Biochemist: The target is a DUF306 domain-containing protein from Chloroflexus: MLLLVMFLVACTNRSIPTTDLTNRQWQLIELEGQPPLPSEQALSMAFDNTGRISGFAGCNSFSGSYRVEGTTISISDVVTTLMACADDAVTTQEMMFHQALQAVTQYELNAGTLTLRDEHGVVRLRFQAF

The starting nanobody, numbered sequentially along its chain, is: EVQLVESGGGVVQPGGSLRLSCAASGFTISDYLMAWYRQAAGIERELIASISKVGSIFYVDSVKGRFTISRDNSENTMYLQMNSLRAEDTGLYYCARLDFGEDYKAYWGQGTLVTVSS

The predicted pose of the binder on its target:
């Protein structure tokens, strides 16, 4: 009998962000396999329901765009405030945070934990809801 | 005792290449965040490239596409391959181990001088 080859069914349907992602503030608990520097203000991020992100990267605030499809996420158009950081450790962490954030392609939500992985499956960032 | 020793600096013409080495002792480089910084005269030391414990690599925009960071775990050595050098790349180049977390600590080498001049 006939076997129709599933040539490609690329569902181009855009996933609607879940309320678990968008109704929460996310505190950074892991960057590049390490806990972040202790600070009075946690490194943080939030996702709104219009495709925007915002947060704090240790010295400067940032905003940008995000898009999710299934388990994939992309982050783009990130802009930051331009405060000079007085501490080179904070400056280095902020630069690494943004590089990691822009490299992620996959996300996983599990019991108040947000895990962001790059295209090789390496965990680049992990957040806890607060 | 943690030690980092840079080598490979020198004088080179614009467009030239150099390879810097950072030989590490007292720890295994693949277990830590490792970085290259540079310091031009009158400017604070700035991060230019890093390779994380999980193997992810970072470059600042000014060197991206021209510099390549790598490590050779069997030699416990980190490298910086610098191609298409420009006068603005002139400075002291330091390797560093950066321990983030509860008790931040940085370990620095003594630096190796790179001079790009015609």
């Amino acid at each position: 009998m006939l076997l129709l080859v599933m040539f490609l069914v690329a569902c181009t349907n855009r996933s609607i962000p879940t309320t678990d992602l968008t109704n929460r503030q996310w505190q950074l608990i892991e960057l590049e396999g390490q806990p972040p520097l202790p600070s009075e203000q946690a490194l943080s991020m939030a996702f709104d329901n219009t495709g925007r992100i915002s947060g704090f990267a240790g010295c400067n605030s940032f905003s940008g765009s995000y898009r999710v499809e299934g388990t994939t996420i992309s982050i783009s158009d990130v802009v930051t405030t331009l405060m000079a950081c007085a501490d080179d450790a904070v400056t280095t962490q902020e630069m690494m945070f943004h590089q990691a954030l822009q490299a992620v392609t996959q996300y996983e939500l599990n019991a108040g934990t947000l895990t962001l992985r790059d295209e090789h499956g390496v965990v680049r960032l992990r957040f806890q809801a607060f | 005792e943690v030690q980092l020793v840079e080598s490979g600096g020198g004088v080179v013409q614009p467009g030239g290449s150099l390879r810097l080495s950072c030989a590490a002792s007292g720890f295994t480089i693949s277990d830590y965040l490792m970085a290259w910084y540079r310091q031009a005269a009158g400017i604070e030391r700035e991060l230019i490239a890093s390779i994380s414990k999980v193997g992810s690599i970072f470059y600042v925009d000014s060197v991206k596409g021209r510099f390549t960071i790598s490590r050779d775990n069997s030699e416990n050595t980190m490298y910086l391959q610098m191609n298409s050098l420009r006068a603005e790349d002139t400075g002291l180049y330091y390797c560093a181990r950066l321990d983030f977390g509860e008790d931040y600590k940085a370990y620095w080498g003594q630096g190796t001088l790179v001079t790009v001049s015609s």

Structural biologist: All structures and binding outcomes here are computed predictions, with no experiment behind them.

Biochemist: The first step is F to D at position 100 in the binder's CDR3, where phenylalanine rests against target L37, T92, Q93 and M96. Would you estimate that this improves, impairs or maintains binding?

Structural biologist: It likely impairs it. No reliable pose emerges, probably because a small, charged aspartate cannot cover that largely nonpolar patch.

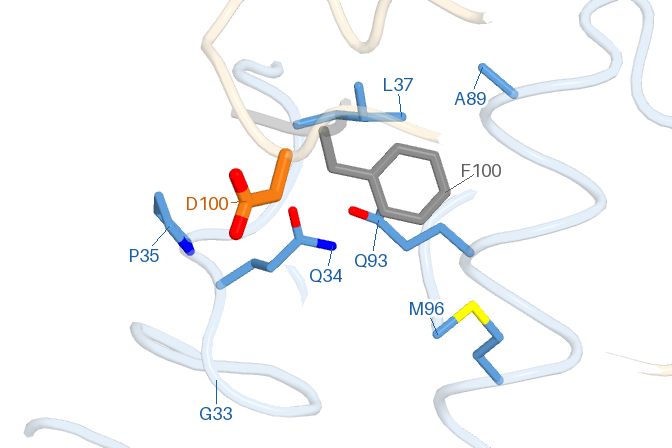
F to D at position 100, overlaid on the earlier pose near target L37, Q93 and M96, with the old side chain gray, the new one orange and target residues blue. The close-ups each come from a single predicted structure, whose polar contacts are dashed; the discussion ignores those that don't recur across predictions.

Biochemist: Next is L to Q at position 33 in CDR1, where leucine touches target M96. True or false: this variant would outperform the parent sequence, our best design so far.

Structural biologist: False, it is predicted to underperform. Its placement becomes uncertain, suggesting that the methionine needs a hydrophobic partner.

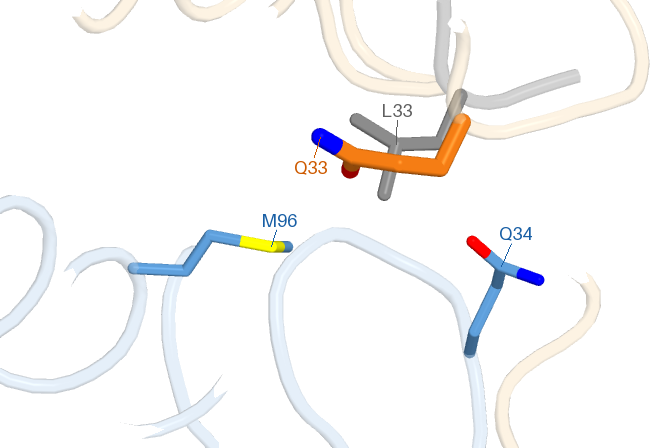
L to Q at position 33, beside target Q34 and M96.

Biochemist: In CDR3, E102 only grazes target P38. Does E to P at position 102 improve binding, or is it a liability?

Structural biologist: It improves predicted binding and enters the parent sequence. Proline brushes target P35, P36 and P38. Binder L98 gains a backbone hydrogen bond to target Q34, and binder G101 bonds backbone to backbone with target P36. Proline may hold CDR3 in a shape that fits this target loop.

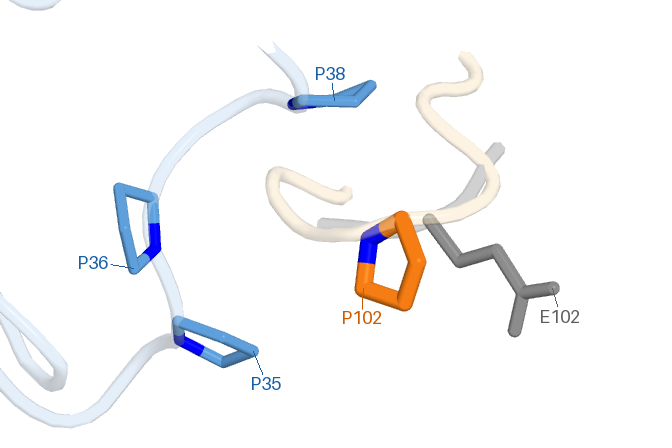
E to P at position 102, beside target P35, P36 and P38.

Biochemist: In CDR2, S52 lies against target E32. Does S to T at position 52 reduce affinity?

Structural biologist: No, predicted affinity is about the same, so serine stays. Threonine keeps the contact and hydrogen-bonds to E32, but a backbone bond between binder L33 and target Q34 disappears, perhaps cancelling the gain.

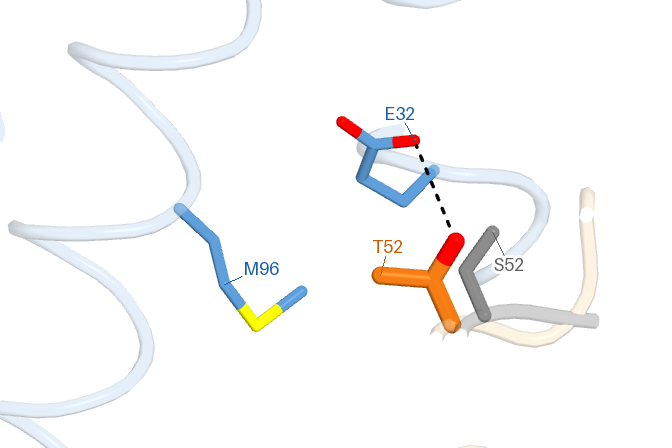
S to T at position 52, beside target E32 and M96.

Biochemist: Binder P102 lightly touches target P35, P36 and P38. Tighter or looser binding after P to L at position 102?

Structural biologist: Far looser, by prediction, with no dependable pose. Leucine is also nonpolar, so proline's advantage probably lies in its compact ring and restrained backbone.

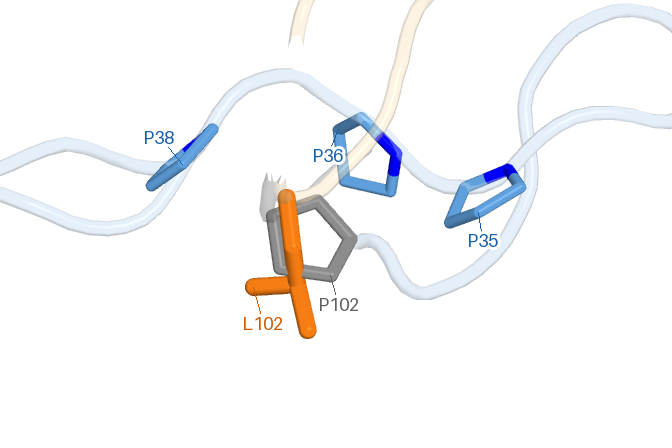
P to L at position 102, near target P35, P36 and P38.

Biochemist: In CDR2, K53 skims target E32, G33 and Q34. What is your estimate for K to Y at position 53?

Structural biologist: It likely impairs binding severely. The binder cannot be placed with confidence, and the ring may be too bulky beside this loop.

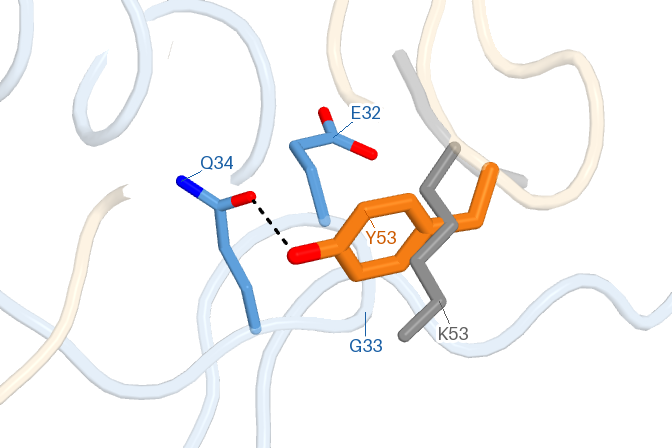
K to Y at position 53, near target E32, G33 and Q34.

Biochemist: In CDR3, D99 hardly reaches target Q34. True or false: D to L at position 99 would beat the parent sequence.

Structural biologist: False, it is expected to do far worse, and no convincing complex forms. So faint a contact doesn't explain that, though aspartate might support the shape of CDR3.

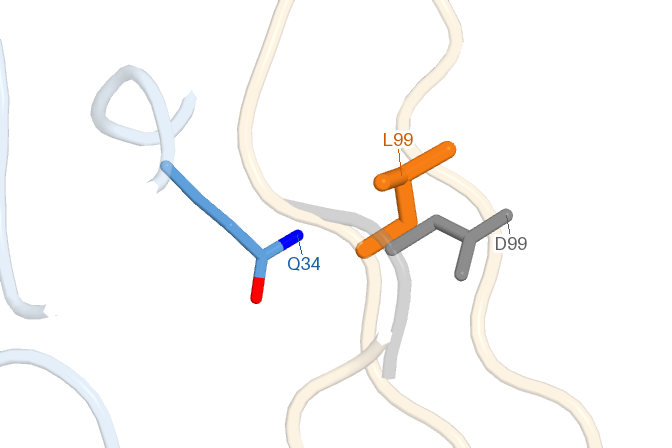
D to L at position 99, near target Q34.

Biochemist: Binder L33 contacts target M96 and has a backbone hydrogen bond to Q34. Is L to F at position 33 an improvement or a liability?

Structural biologist: A predicted improvement, and it carries forward. Phenylalanine reaches both T92 and M96 on the target helix, probably covering it more fully. The backbone bonds from binder positions 33 and 98 to target Q34 go, but binder K53 and F100 now press against Q34, and binder S52 hydrogen-bonds to target E32.

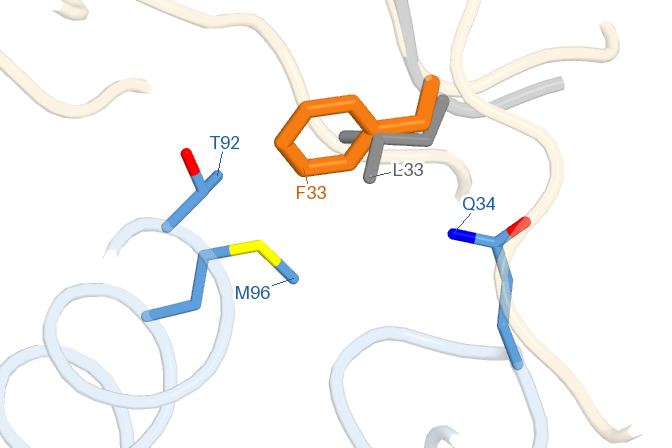
L to F at position 33, with target Q34, T92 and M96.

Biochemist: In CDR3, Y104 leans on target L37 and A89. Does Y to I at position 104 reduce affinity?

Structural biologist: Yes, predicted affinity falls sharply. There is no trustworthy pose, perhaps because isoleucine lacks the reach and flat face to span both residues.

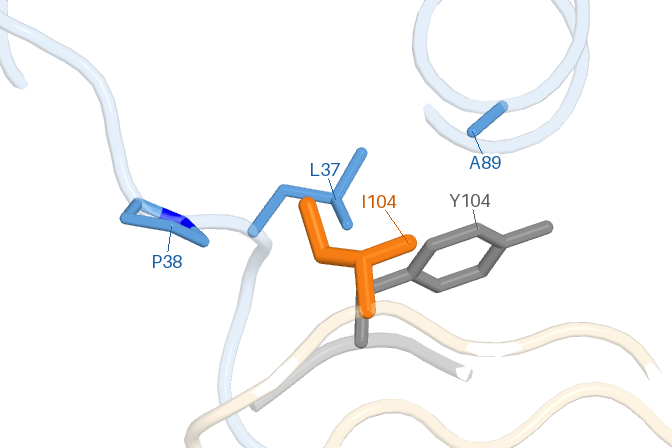
Y to I at position 104, overlaid on the earlier pose near target L37, P38 and A89.

Biochemist: In CDR2, F58 sits against target M95 and Q99. Tighter or looser after F to Y at position 58?

Structural biologist: Neither, really, in the prediction, so phenylalanine stays. Tyrosine meets the same residues, and its hydroxyl seems to add little.

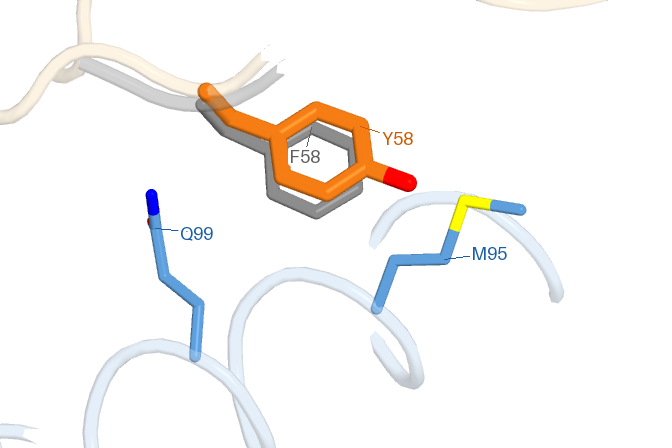
F to Y at position 58, with target M95 and Q99.

Biochemist: Binder K53 now rests on target Q34. Would K to V at position 53 improve, impair or maintain binding?

Structural biologist: It likely improves it, and this replacement joins the parent sequence. Valine keeps the Q34 contact, binder F100 gains a backbone hydrogen bond to Q34, and framework L47 meets target M95. A short, branched side chain may let the binder seat better.

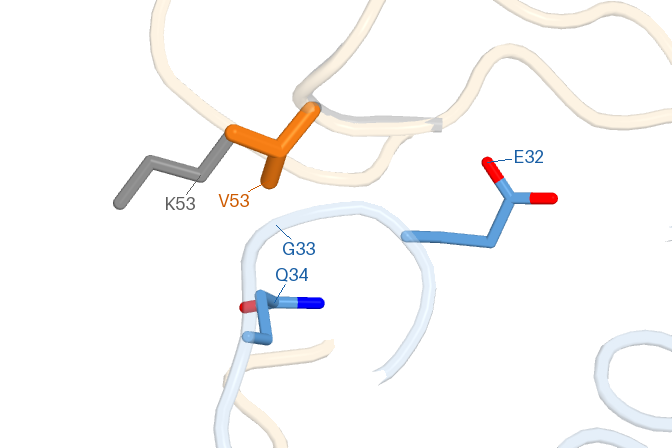
K to V at position 53, with target E32, G33 and Q34.

Biochemist: Binder D99 still only grazes target Q34. True or false: D to E at position 99 would outperform the parent sequence.

Structural biologist: False, it is predicted to fall short. Glutamate grazes Q34 too, so the contacts offer no explanation. With leucine also unfavorable, aspartate's length may matter along with its polarity.

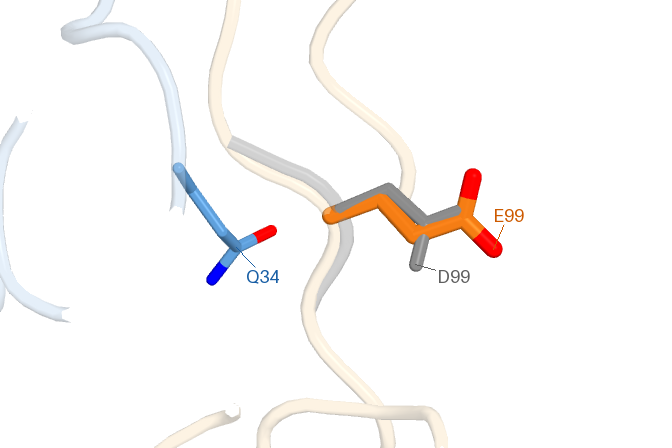
D to E at position 99, beside target Q34.

Biochemist: Binder F100 now touches target Q34, L37, T92, Q93 and M96, with a backbone bond to Q34. Does F to L at position 100 help, or is it a liability?

Structural biologist: It's a predicted liability. Leucine retains the bond and the Q34, L37 and M96 contacts but loses T92 and Q93, while binder L47 leaves target M95. Hydrophobicity alone seems insufficient without the ring's breadth.

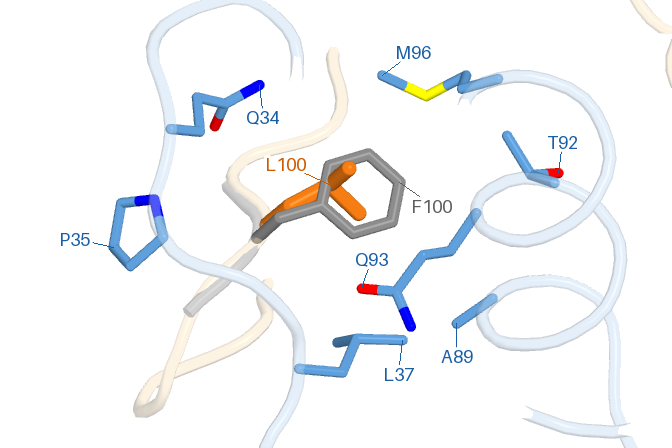
F to L at position 100, among target Q34, L37, T92, Q93 and M96.

Biochemist: In CDR2, S56 hydrogen-bonds to target E32. Does S to K at position 56 reduce affinity?

Structural biologist: Yes, it greatly reduces predicted affinity. Lysine forms a salt bridge with target D118 but lies against the similarly charged target R124. Although binder Y37 gains contact with target D88, binder positions 52 and 56 lose their bonds to E32, F100 loses its bond to Q34, and L47 leaves M95. Repulsion and lost interactions probably outweigh the salt bridge.

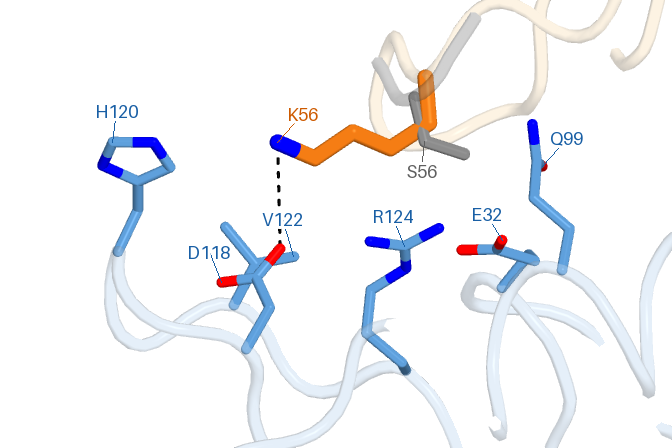
S to K at position 56, among target E32, D118 and R124.

Biochemist: In CDR3, G101 now bonds backbone to backbone with target P35. Tighter or looser after G to M at position 101?

Structural biologist: Much looser is the expectation, with no credible pose. Such a close backbone approach may need glycine's small size or its unusual backbone angles.

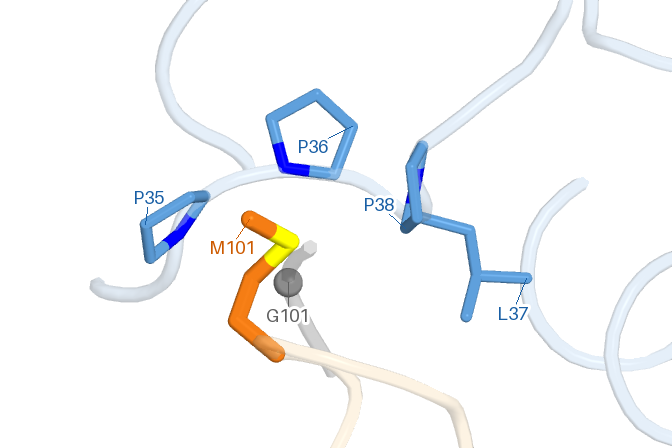
G to M at position 101, along target P35, P36, L37 and P38.

Biochemist: Binder V53 contacts target Q34. How would you estimate binding after V to Y at position 53?

Structural biologist: Likely much impaired. Tyrosine again leaves the pose unresolved, which supports the idea that a rigid, bulky ring doesn't fit here.

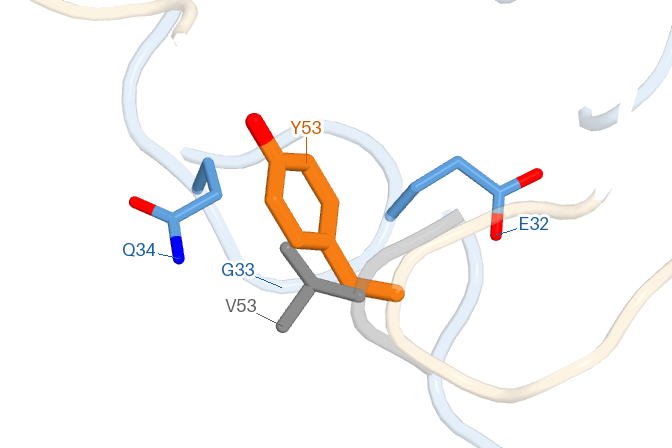
V to Y at position 53, beside target E32, G33 and Q34.

Biochemist: Binder S52 touches target E32 and hydrogen-bonds to it. True or false: S to W at position 52 would outperform the parent sequence.

Structural biologist: False, this step is predicted to be far worse. No clear binding arrangement emerges. Tryptophan removes the hydroxyl and probably crowds the glutamate.

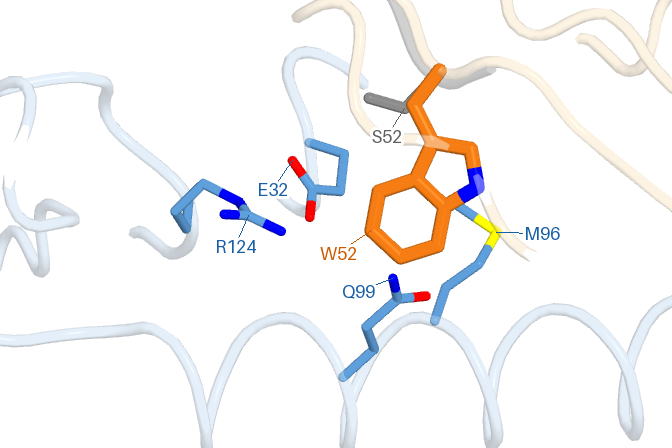
S to W at position 52, near target E32, M96, Q99 and R124.

Biochemist: Which design is best overall?

Structural biologist: The one combining E to P at position 102, L to F at position 33 and K to V at position 53. It is predicted to bind far better than the start, with moderate confidence in its interface: EVQLVESGGGVVQPGGSLRLSCAASGFTISDYFMAWYRQAAGIERELIASISVVGSIFYVDSVKGRFTISRDNSENTMYLQMNSLRAEDTGLYYCARLDFGPDYKAYWGQGTLVTVSS

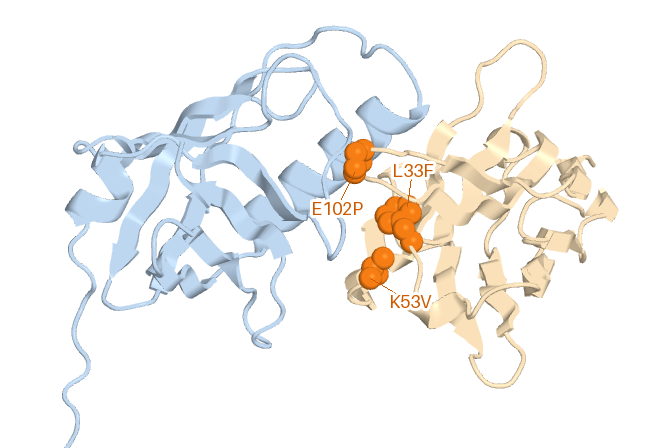
The final complex, with the target pale blue, the binder pale orange and the replaced side chains F33, V53 and P102 as orange spheres.

Biochemist: So what does this target want from a binder?

Structural biologist: The predictions favor aromatic rings at binder positions 33, 100 and 104, covering target L37 and the helical surface from A89 to M96. At position 58, phenylalanine or tyrosine serves against target M95 and Q99. Target E32 suits small hydroxyl partners: serine or threonine at 52, and serine at 56. Along the target's Q34 and P35, the favored binder residues are compact V53, G101 and P102, with aspartate retained at 99.

Other modelled contacts remain untested by replacement: binder Y37 hydrogen-bonds to target T92, R45 forms a salt bridge with target D88, L47 meets target M95, V54 touches target E32 and V122, and I57 has a backbone bond to target Q99.

The predictions argue against glutamine at binder position 33, smaller side chains at 100 or 104, large rings at 52 or 53, and lysine at 56 beside target R124. They also disfavor disturbing D99, G101 or P102, which seem to matter more than their modest contacts suggest.